# Antibody variants against an Agrobacterium transcriptional regulator

Target, a transcriptional regulator from Agrobacterium: MNTEELTTVFKMHTVGQTTFTRRMAILMADWFNDTPKGITLKLEAAKLIPEGSWDWFCENGGITVDHIKQVRQERIGGAA

Starting Fv, numbered sequentially along each chain: VH: EVKLVESGPELKKPGETVKISCKASGFTLTRYYMNWVKQAPGKGLKWMGWISSKGGRPTYADDFKGRFAFSLETSASTAYLQINNLKNEDTATYFCARMLGRRGSGTYWGQGTTLTVSS VL: DIVMTQAPATLSVTPGDRVSLSCRASQSILNSLYWYQQKSHESPRLLLKYASTLMSGIPSRFSGSGSGSDFTLTINSVEPEDVGMYYCQNNESFLITFGGGTKLEIK

Folding the sequences together gives this model.
């Protein structure tokens, strides 16, 4: 995955959004076959989100396996 | 024991400046996010933003961009809220808070600083 | 910003009543929902984290349910000491928001 591809997908997920959420990190991780941590750090490095964003998630409840399960479940329910 | 102690009550006039302090003990201020929360008399809790030494720059809620500034003095384990050009609507209690930590161990709030802005 | 809407604004109840307080988010916040109690002249106290996990020292009559965008705080049998304000709060993103609160009062 390159910076141009990352930026394009990020912009697709932020249409109508004013902030970066756990849900967006999980959706992008699934898209790129990466982890929420990996995607968040790449977005920081690309300056698409603030430096320290992953640290903030860690200090404020993390992005857990249960969060990932719920996002995936909501996608299935939403598609129905 | 995690503890947050805020500075005492303030009585100010419109146009003045106030600086409220929040002294932390029982944890390393450099590893956590310090939040500020406003509560006007008889009103609800309103998140103002947060600051961390890790992120470098504070984050402010939209309504608190401008006259409000957060800062840290890590050597003194103290966070500060400065409000410039005070207005009557700034009359409120201001809380500092360390919200959920890495392990979700709980939240810690200062006792609140009451600010009255009156002619 | 994620808007948190609480209902009702005020609940007037009799001790022993089972009550439910609603909190709705304008978009999914997963389980990133926290319930606070604030008694008169006090700092807020965290009752529940992650929508439904009861904090240590909080009476078991308090419980939380829901996920995504619709959440409920339930007090199984209200006691006079439960009078106060109840706030929900989300941290699904860096921009934390509180609900407007529900006032719980007796009679």
């Amino acid at each position: 995955m390159n910076t141009e591809e990352l930026t394009t997908v990020f912009k697709m997920h932020t249409v109508g959004q004013t902030t970066f959420t756990r849900r967006m990190a999980i959706l992008m991780a699934d898209w790129f076959n990466d982890t929420p941590k990996g995607i968040t750090l790449k977005l920081e490095a690309a300056k698409l989100i603030p430096e320290g964003s992953w640290d903030w998630f860690c200090e404020n409840g993390g992005i857990t396996v249960d969060h990932i399960k719920q996002v995936r479940q909501e996608r299935i329910g939403g598609a129905a | 024991e995690v503890k947050l102690v805020e500075s005492g009550p303030e009585l100010k006039k419109p146009g003045e400046t106030v600086k409220i302090s929040c002294k932390a003990s029982g944890f390393t201020l450099t590893r956590y996010y310090m939040n500020w929360v406003k509560q006007a008399p008889g009103k609800g809790l309103k998140w103002m933003g947060w600051i961390s030494s890790k992120g470098g720059r504070p984050t402010y809620a939209d309504d608190f961009k401008g006259r409000f500034a957060f800062s840290l003095e890590t050597s003194a384990s103290t966070a500060y809220l400065q409000i410039n050009n005070l207005k009557n609507e700034d009359t409120a209690t201001y809380f500092c808070a360390r919200m959920l930590g890495r392990r979700g161990s709980g939240t810690y709030w200062g006792q609140g600083t009451t600010l009255t802005v009156s002619s | 910003d994620i808007v948190m809407t609480q209902a009702p604004a005020t609940l007037s109840v009799t001790p022993g009543d089972r009550v439910s307080l609603s909190c709705r988010a304008s978009q999914s916040i997963l389980n990133s929902l926290y319930w606070y109690q604030q008694k008169s002249h006090e700092s807020p106290r965290l009752l529940l984290k992650y929508a439904s996990t009861l904090m240590s020292g909080i009476p078991s009559r308090f419980s939380g349910s829901g996920s995504g965008s619709d959440f409920t705080l339930t007090i199984n049998s209200v006691e006079p000491e439960d009078v106060g304000m109840y706030y929900c709060q989300n941290n699904e993103s860096f921009l934390i928001t509180f609900g407007g609160g529900t006032k719980l009062e007796i009679k």

All structures and binding effects here are computed, not measured.

## Around the target's Arg22

Introducing heavy Gly101Arg and light Asn91Val lowers predicted affinity. In CDR-H3, the arginine turns a marginal contact with target Glu59 into a salt bridge and backbone hydrogen bond. In CDR-L3, valine keeps the backbone bond to target Arg22 but loses asparagine's contacts with target Trp56 and Asn60. Heavy Tyr33 also loses its hydrogen bond to target Asp55. These losses may outweigh the new charge pair, and the starting design remains the template.

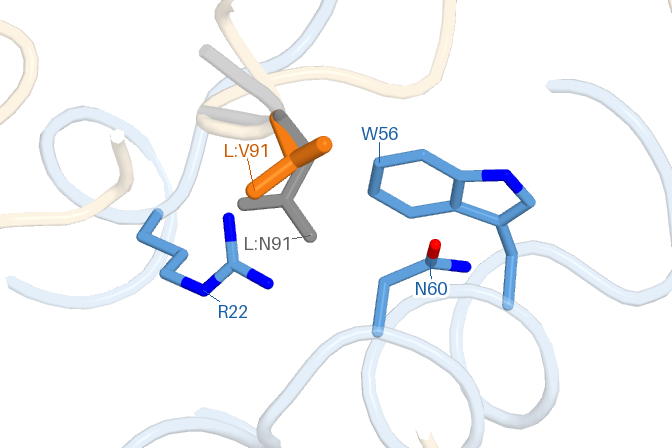
Light Asn91Val beside target Arg22, Trp56 and Asn60, with the old side chain gray, the new one orange and target residues blue. Only one of the repeated predictions is pictured each time, with dashes for its possible hydrogen bonds; the text follows the consensus of the predictions, so the two can differ.

With heavy Arg31Lys and light Ser32Phe in place, the binder is predicted to outperform the template. Heavy position 31 only grazes target Glu59 either way. In CDR-L1, serine's hydrogen bond to target Arg22 gives way to a ring resting against target Arg22, Gly61 and His67. That added surface plausibly helps, although light Glu92 loses its salt bridge to Arg22. Both mutations enter the template.

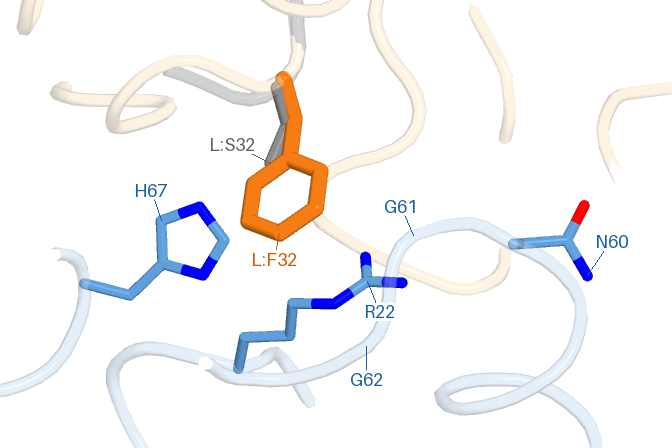
Light Ser32Phe with target Arg22, Gly61 and His67.

## Around the target's Trp56

After heavy Gly101Ser and light Phe94Met, the binder is predicted to bind tighter, and both are kept. Serine, like glycine, only brushes target Glu59, while methionine in CDR-L3 lies against target Ser53 and Trp56 as phenylalanine did. A flexible chain may fit this helix better, but the contacts do not explain the gain.

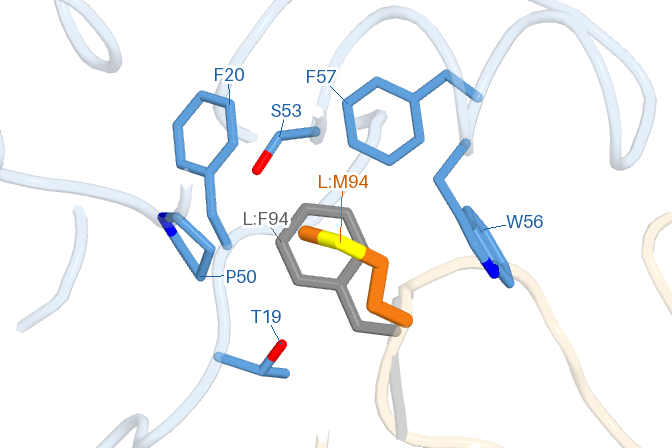
Light Phe94Met with target Phe20, Ser53 and Trp56.

With heavy Ser101Thr and light Tyr34Leu, the modelled grip on the target loosens. Threonine stays at the fringe of target Glu59, and leucine gives up tyrosine's faint contact with target Asn60. Light Tyr50 and Ile96 also lose contact with target Gly61 and Trp56, respectively, so Tyr34 may support its neighbors. The template stands.

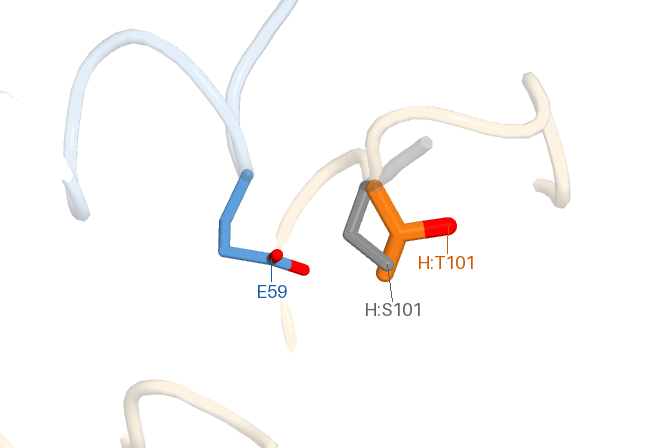
Heavy Ser101Thr beside target Glu59.

Light Ser93Asn with light Met94Arg is flagged for a large predicted affinity loss and is dropped. In the template, serine sits against target Thr21 and methionine against target Ser53 and Trp56. The variant cannot be placed reliably, so its contacts are unknown. Burying a charge where methionine sat may be costly.

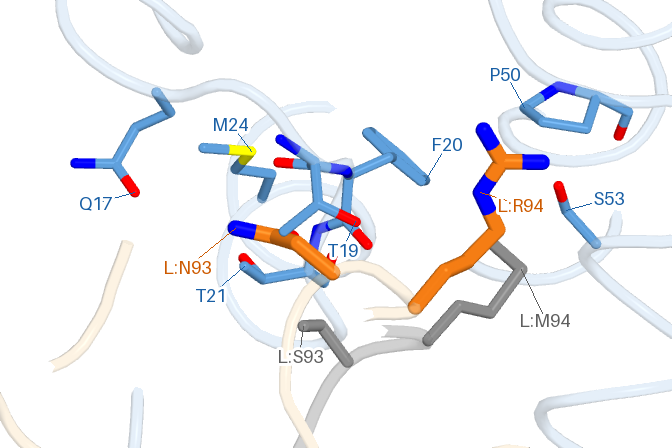
Light Ser93Asn and Met94Arg, laid onto the template's pose, near target Thr21, Pro50 and Ser53.

The computed verdict on light Met94Gly and Leu95Gln is greatly reduced binding. Again the binding orientation is uncertain. Glycine removes the side chain that met target Ser53 and Trp56, and polar glutamine replaces the leucine against target Thr19. CDR-L3 probably needs nonpolar bulk here, and the template is unchanged.

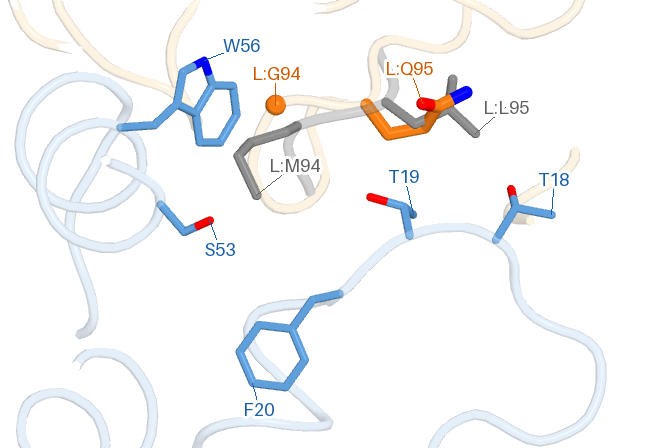
Light Met94Gly and Leu95Gln, laid onto the template's pose, near target Thr19, Ser53 and Trp56.

Introducing light Asn91Ser and Met94Ile sharply lowers predicted affinity, so neither is kept. Serine preserves the contacts with target Arg22 and Trp56. Isoleucine leaves Trp56, stays by target Ser53, and gains target Phe20, Pro50 and Phe57, including a backbone bond to Phe20. The wider contact does not explain the loss, though a side chain branched near the backbone may strain the loop.

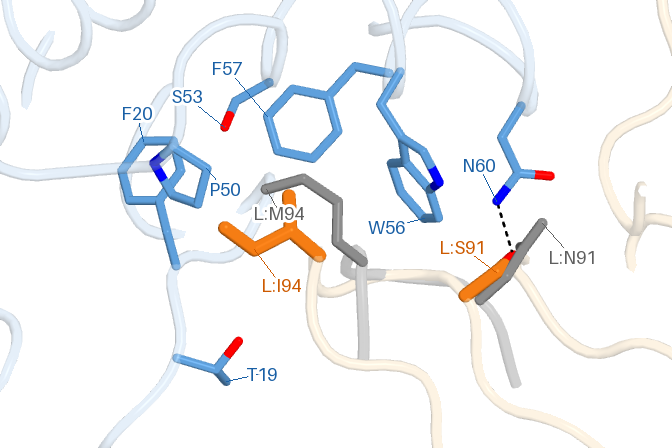
Light Met94Ile and Asn91Ser with target Phe20, Pro50, Ser53, Trp56 and Phe57.

## The target's His67 and Thr21

With heavy Lys54Arg and light Phe32Trp in place, the binder is expected to underperform the template, which stays. In CDR-H2, arginine extends lysine's salt bridge with target Asp55 to target Glu59 as well. Tryptophan keeps target Arg22 and His67 but loses target Gly61, as does light Tyr50. The larger ring may sit poorly against this glycine loop.

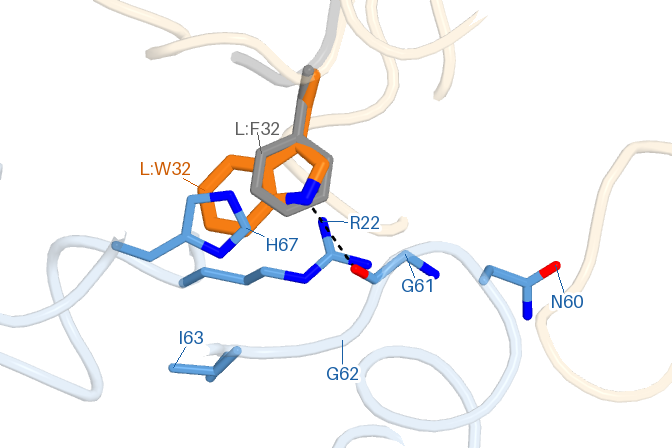
Light Phe32Trp with target Arg22, Gly61 and His67.

After heavy Leu100Val and light Ser93Asp, the binder is expected to bind more loosely, and the pair is discarded. Valine in CDR-H3 skims target Glu59 and Asn60 as leucine did. Aspartate keeps serine's contact with target Thr21 and adds a hydrogen bond to target Thr19. Nothing in these contacts accounts for the decline.

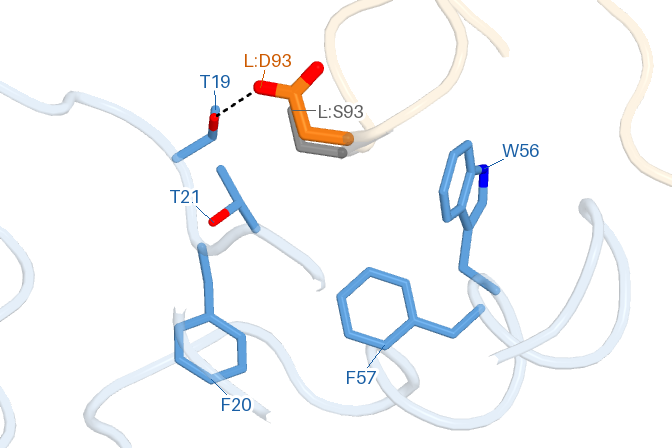
Light Ser93Asp with target Thr19 and Thr21.

With light Phe32Tyr and Asn91Ser, the predicted grip weakens. Tyrosine retains phenylalanine's contacts and adds hydrogen bonds to target His67 and the target Gly62 backbone. Serine keeps the backbone bond to target Arg22 but this time loses target Trp56. Every replacement of Asn91 has accompanied a decline, suggesting that asparagine matters, although none was tested alone. The template holds.

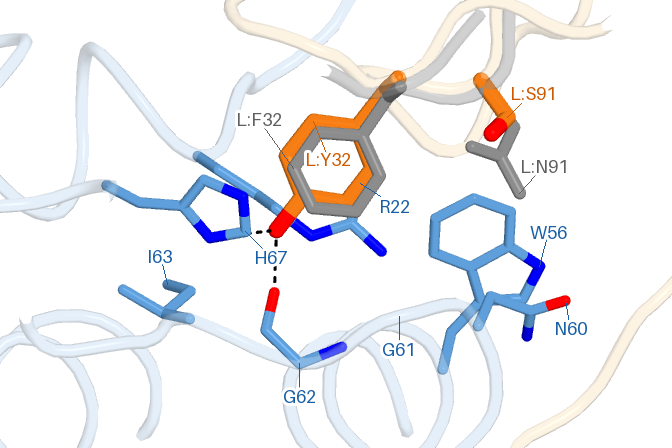
Light Phe32Tyr and Asn91Ser with target Arg22, Trp56, Gly62 and His67.

Light Tyr50Met with light Ser93Asp is flagged as leaving predicted affinity about unchanged, and is not adopted. In CDR-L2, methionine trades tyrosine's contact with target Gly61 for a glancing one with target His67. Aspartate again meets target Thr21 and bonds to target Thr19, while heavy Ser101 gains a hydrogen bond to target Glu59. Aspartate thus seems tolerable, hinting that heavy Leu100Val contributed to the earlier decline.

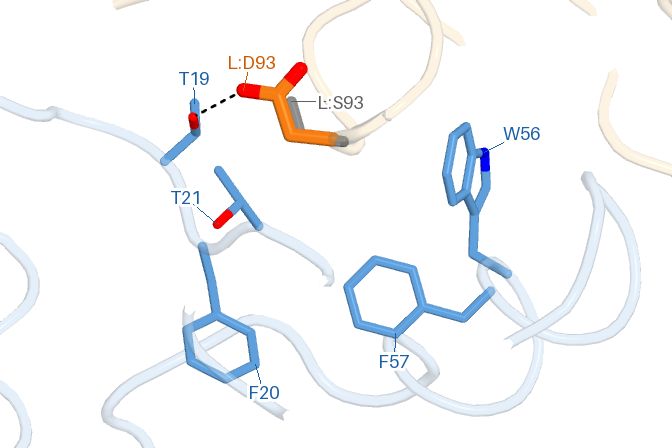
Light Ser93Asp near target Thr19, Phe20 and Thr21.

The computed verdict on heavy Ser101Lys and light Asn31Thr is reduced binding, leaving the template as it is. Despite its charge, lysine comes no nearer to pairing with target Glu59 than serine did. In CDR-L1, threonine loses asparagine's hydrogen bond to target His67, perhaps because its shorter side chain cannot reach.

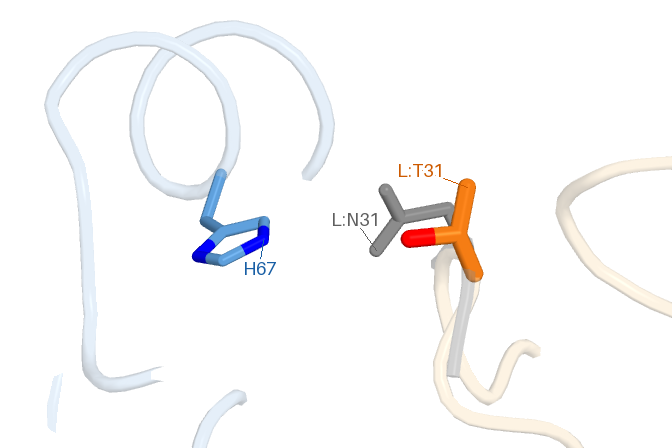
Light Asn31Thr beside target His67.

## The target's acidic helix and Thr18 loop

Introducing heavy Ser52Arg and Gly104Ala raises predicted affinity, and both join the template. Serine in CDR-H2 had no lasting target contact, whereas arginine forms a salt bridge with target Asp55, taking over from heavy Lys54. Position 104 in CDR-H3 stays clear of the target. Arginine may be better placed for the charge pair, or alanine may steady its loop.

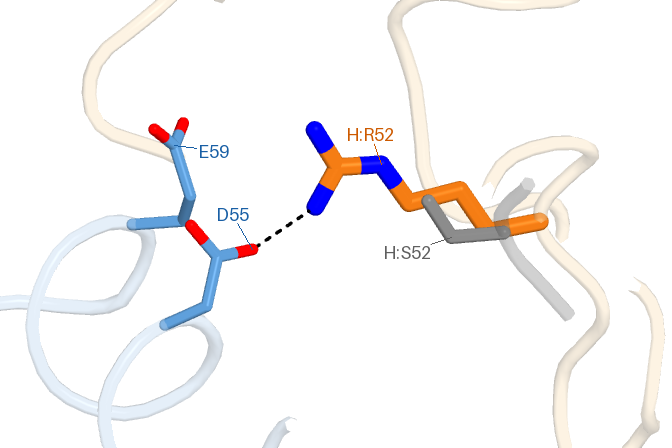
Heavy Ser52Arg with target Asp55 and Glu59.

With heavy Ser53Thr and light Leu95Arg in place, the binder is predicted to fall short of the template, and neither is retained. Heavy position 53 makes no persistent contact either way. Arginine lies against target Thr19 as leucine did, but light Asp1 loses its hydrogen bonds and packing with target Thr18. Disturbing that edge may cost more than a new salt bridge from heavy Arg57 to target Glu51 returns.

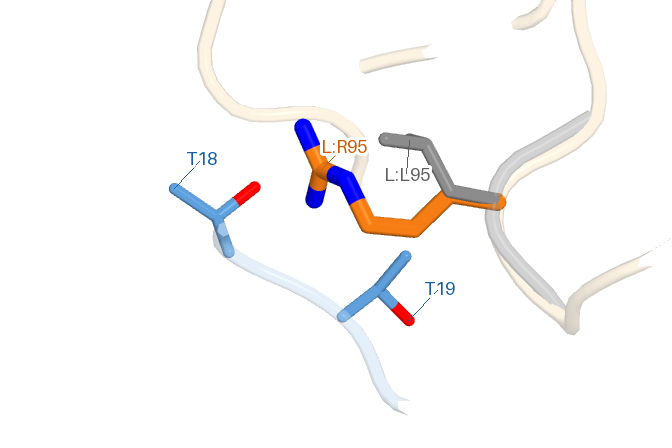
Light Leu95Arg with target Thr18 and Thr19.

After heavy Arg103Gly and light Met94Ile, the binder is predicted to bind far more loosely, and both are rejected. Glycine removes a CDR-H3 salt bridge to target Glu59. Isoleucine keeps methionine's contacts with target Ser53 and Trp56, but light Asp1 loses part of its hold on target Thr18. The missing charge pair is a plausible cause, yet both variants with Ile94 fall steeply, so it may contribute too.

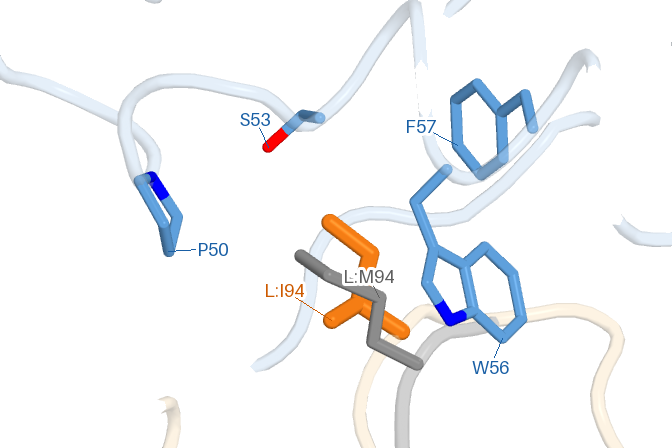
Light Met94Ile with target Pro50, Ser53, Trp56 and Phe57.

## The whole interface

The best design carries heavy Arg31Lys, Ser52Arg, Gly101Ser and Gly104Ala with light Ser32Phe and Phe94Met. It is predicted to bind far better than the starting design, with a confidently modelled interface.

Final sequence: VH: EVKLVESGPELKKPGETVKISCKASGFTLTKYYMNWVKQAPGKGLKWMGWIRSKGGRPTYADDFKGRFAFSLETSASTAYLQINNLKNEDTATYFCARMLSRRASGTYWGQGTTLTVSS VL: DIVMTQAPATLSVTPGDRVSLSCRASQSILNFLYWYQQKSHESPRLLLKYASTLMSGIPSRFSGSGSGSDFTLTINSVEPEDVGMYYCQNNESMLITFGGGTKLEIK

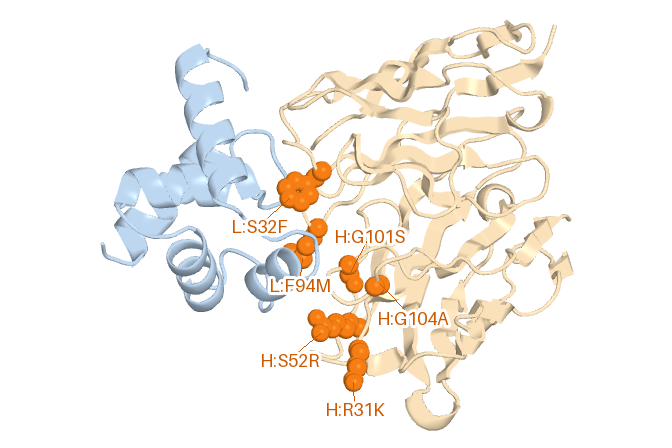
The final complex, with the target pale blue, the binder pale orange and side chains that differ from the start as orange spheres.

The predictions favor surrounding the target's Trp56 with heavy Tyr33 and Trp50 and light Asn91 and Met94. Light position 94 appears to want a flexible, unbranched, nonpolar side chain, with leucine beside it at 95. The target's acidic helix suits well-placed arginines: heavy Arg52 for Asp55, and heavy Arg102 and Arg103 for Glu59. Heavy position 101 fares best as a small serine.

On the other side, the predictions favor phenylalanine at light 32 against target Arg22, Gly61 and His67. Around it, light Leu30 supplies nonpolar contact with the His67 helix, light Asn31 bonds to His67, and light Glu92 bonds to the backbone of target Arg22 and Arg23. Light Asp1 holds the target's Thr18 loop.

Since mutations came in pairs, individual effects remain inferences. The predictions argue most strongly against arginine, glycine or isoleucine at light 94, and also against replacing light Asn91, enlarging light Phe32 or removing heavy Arg103. An extra hydrogen bond or salt bridge is no guarantee of a predicted gain, especially when existing contacts are lost with it.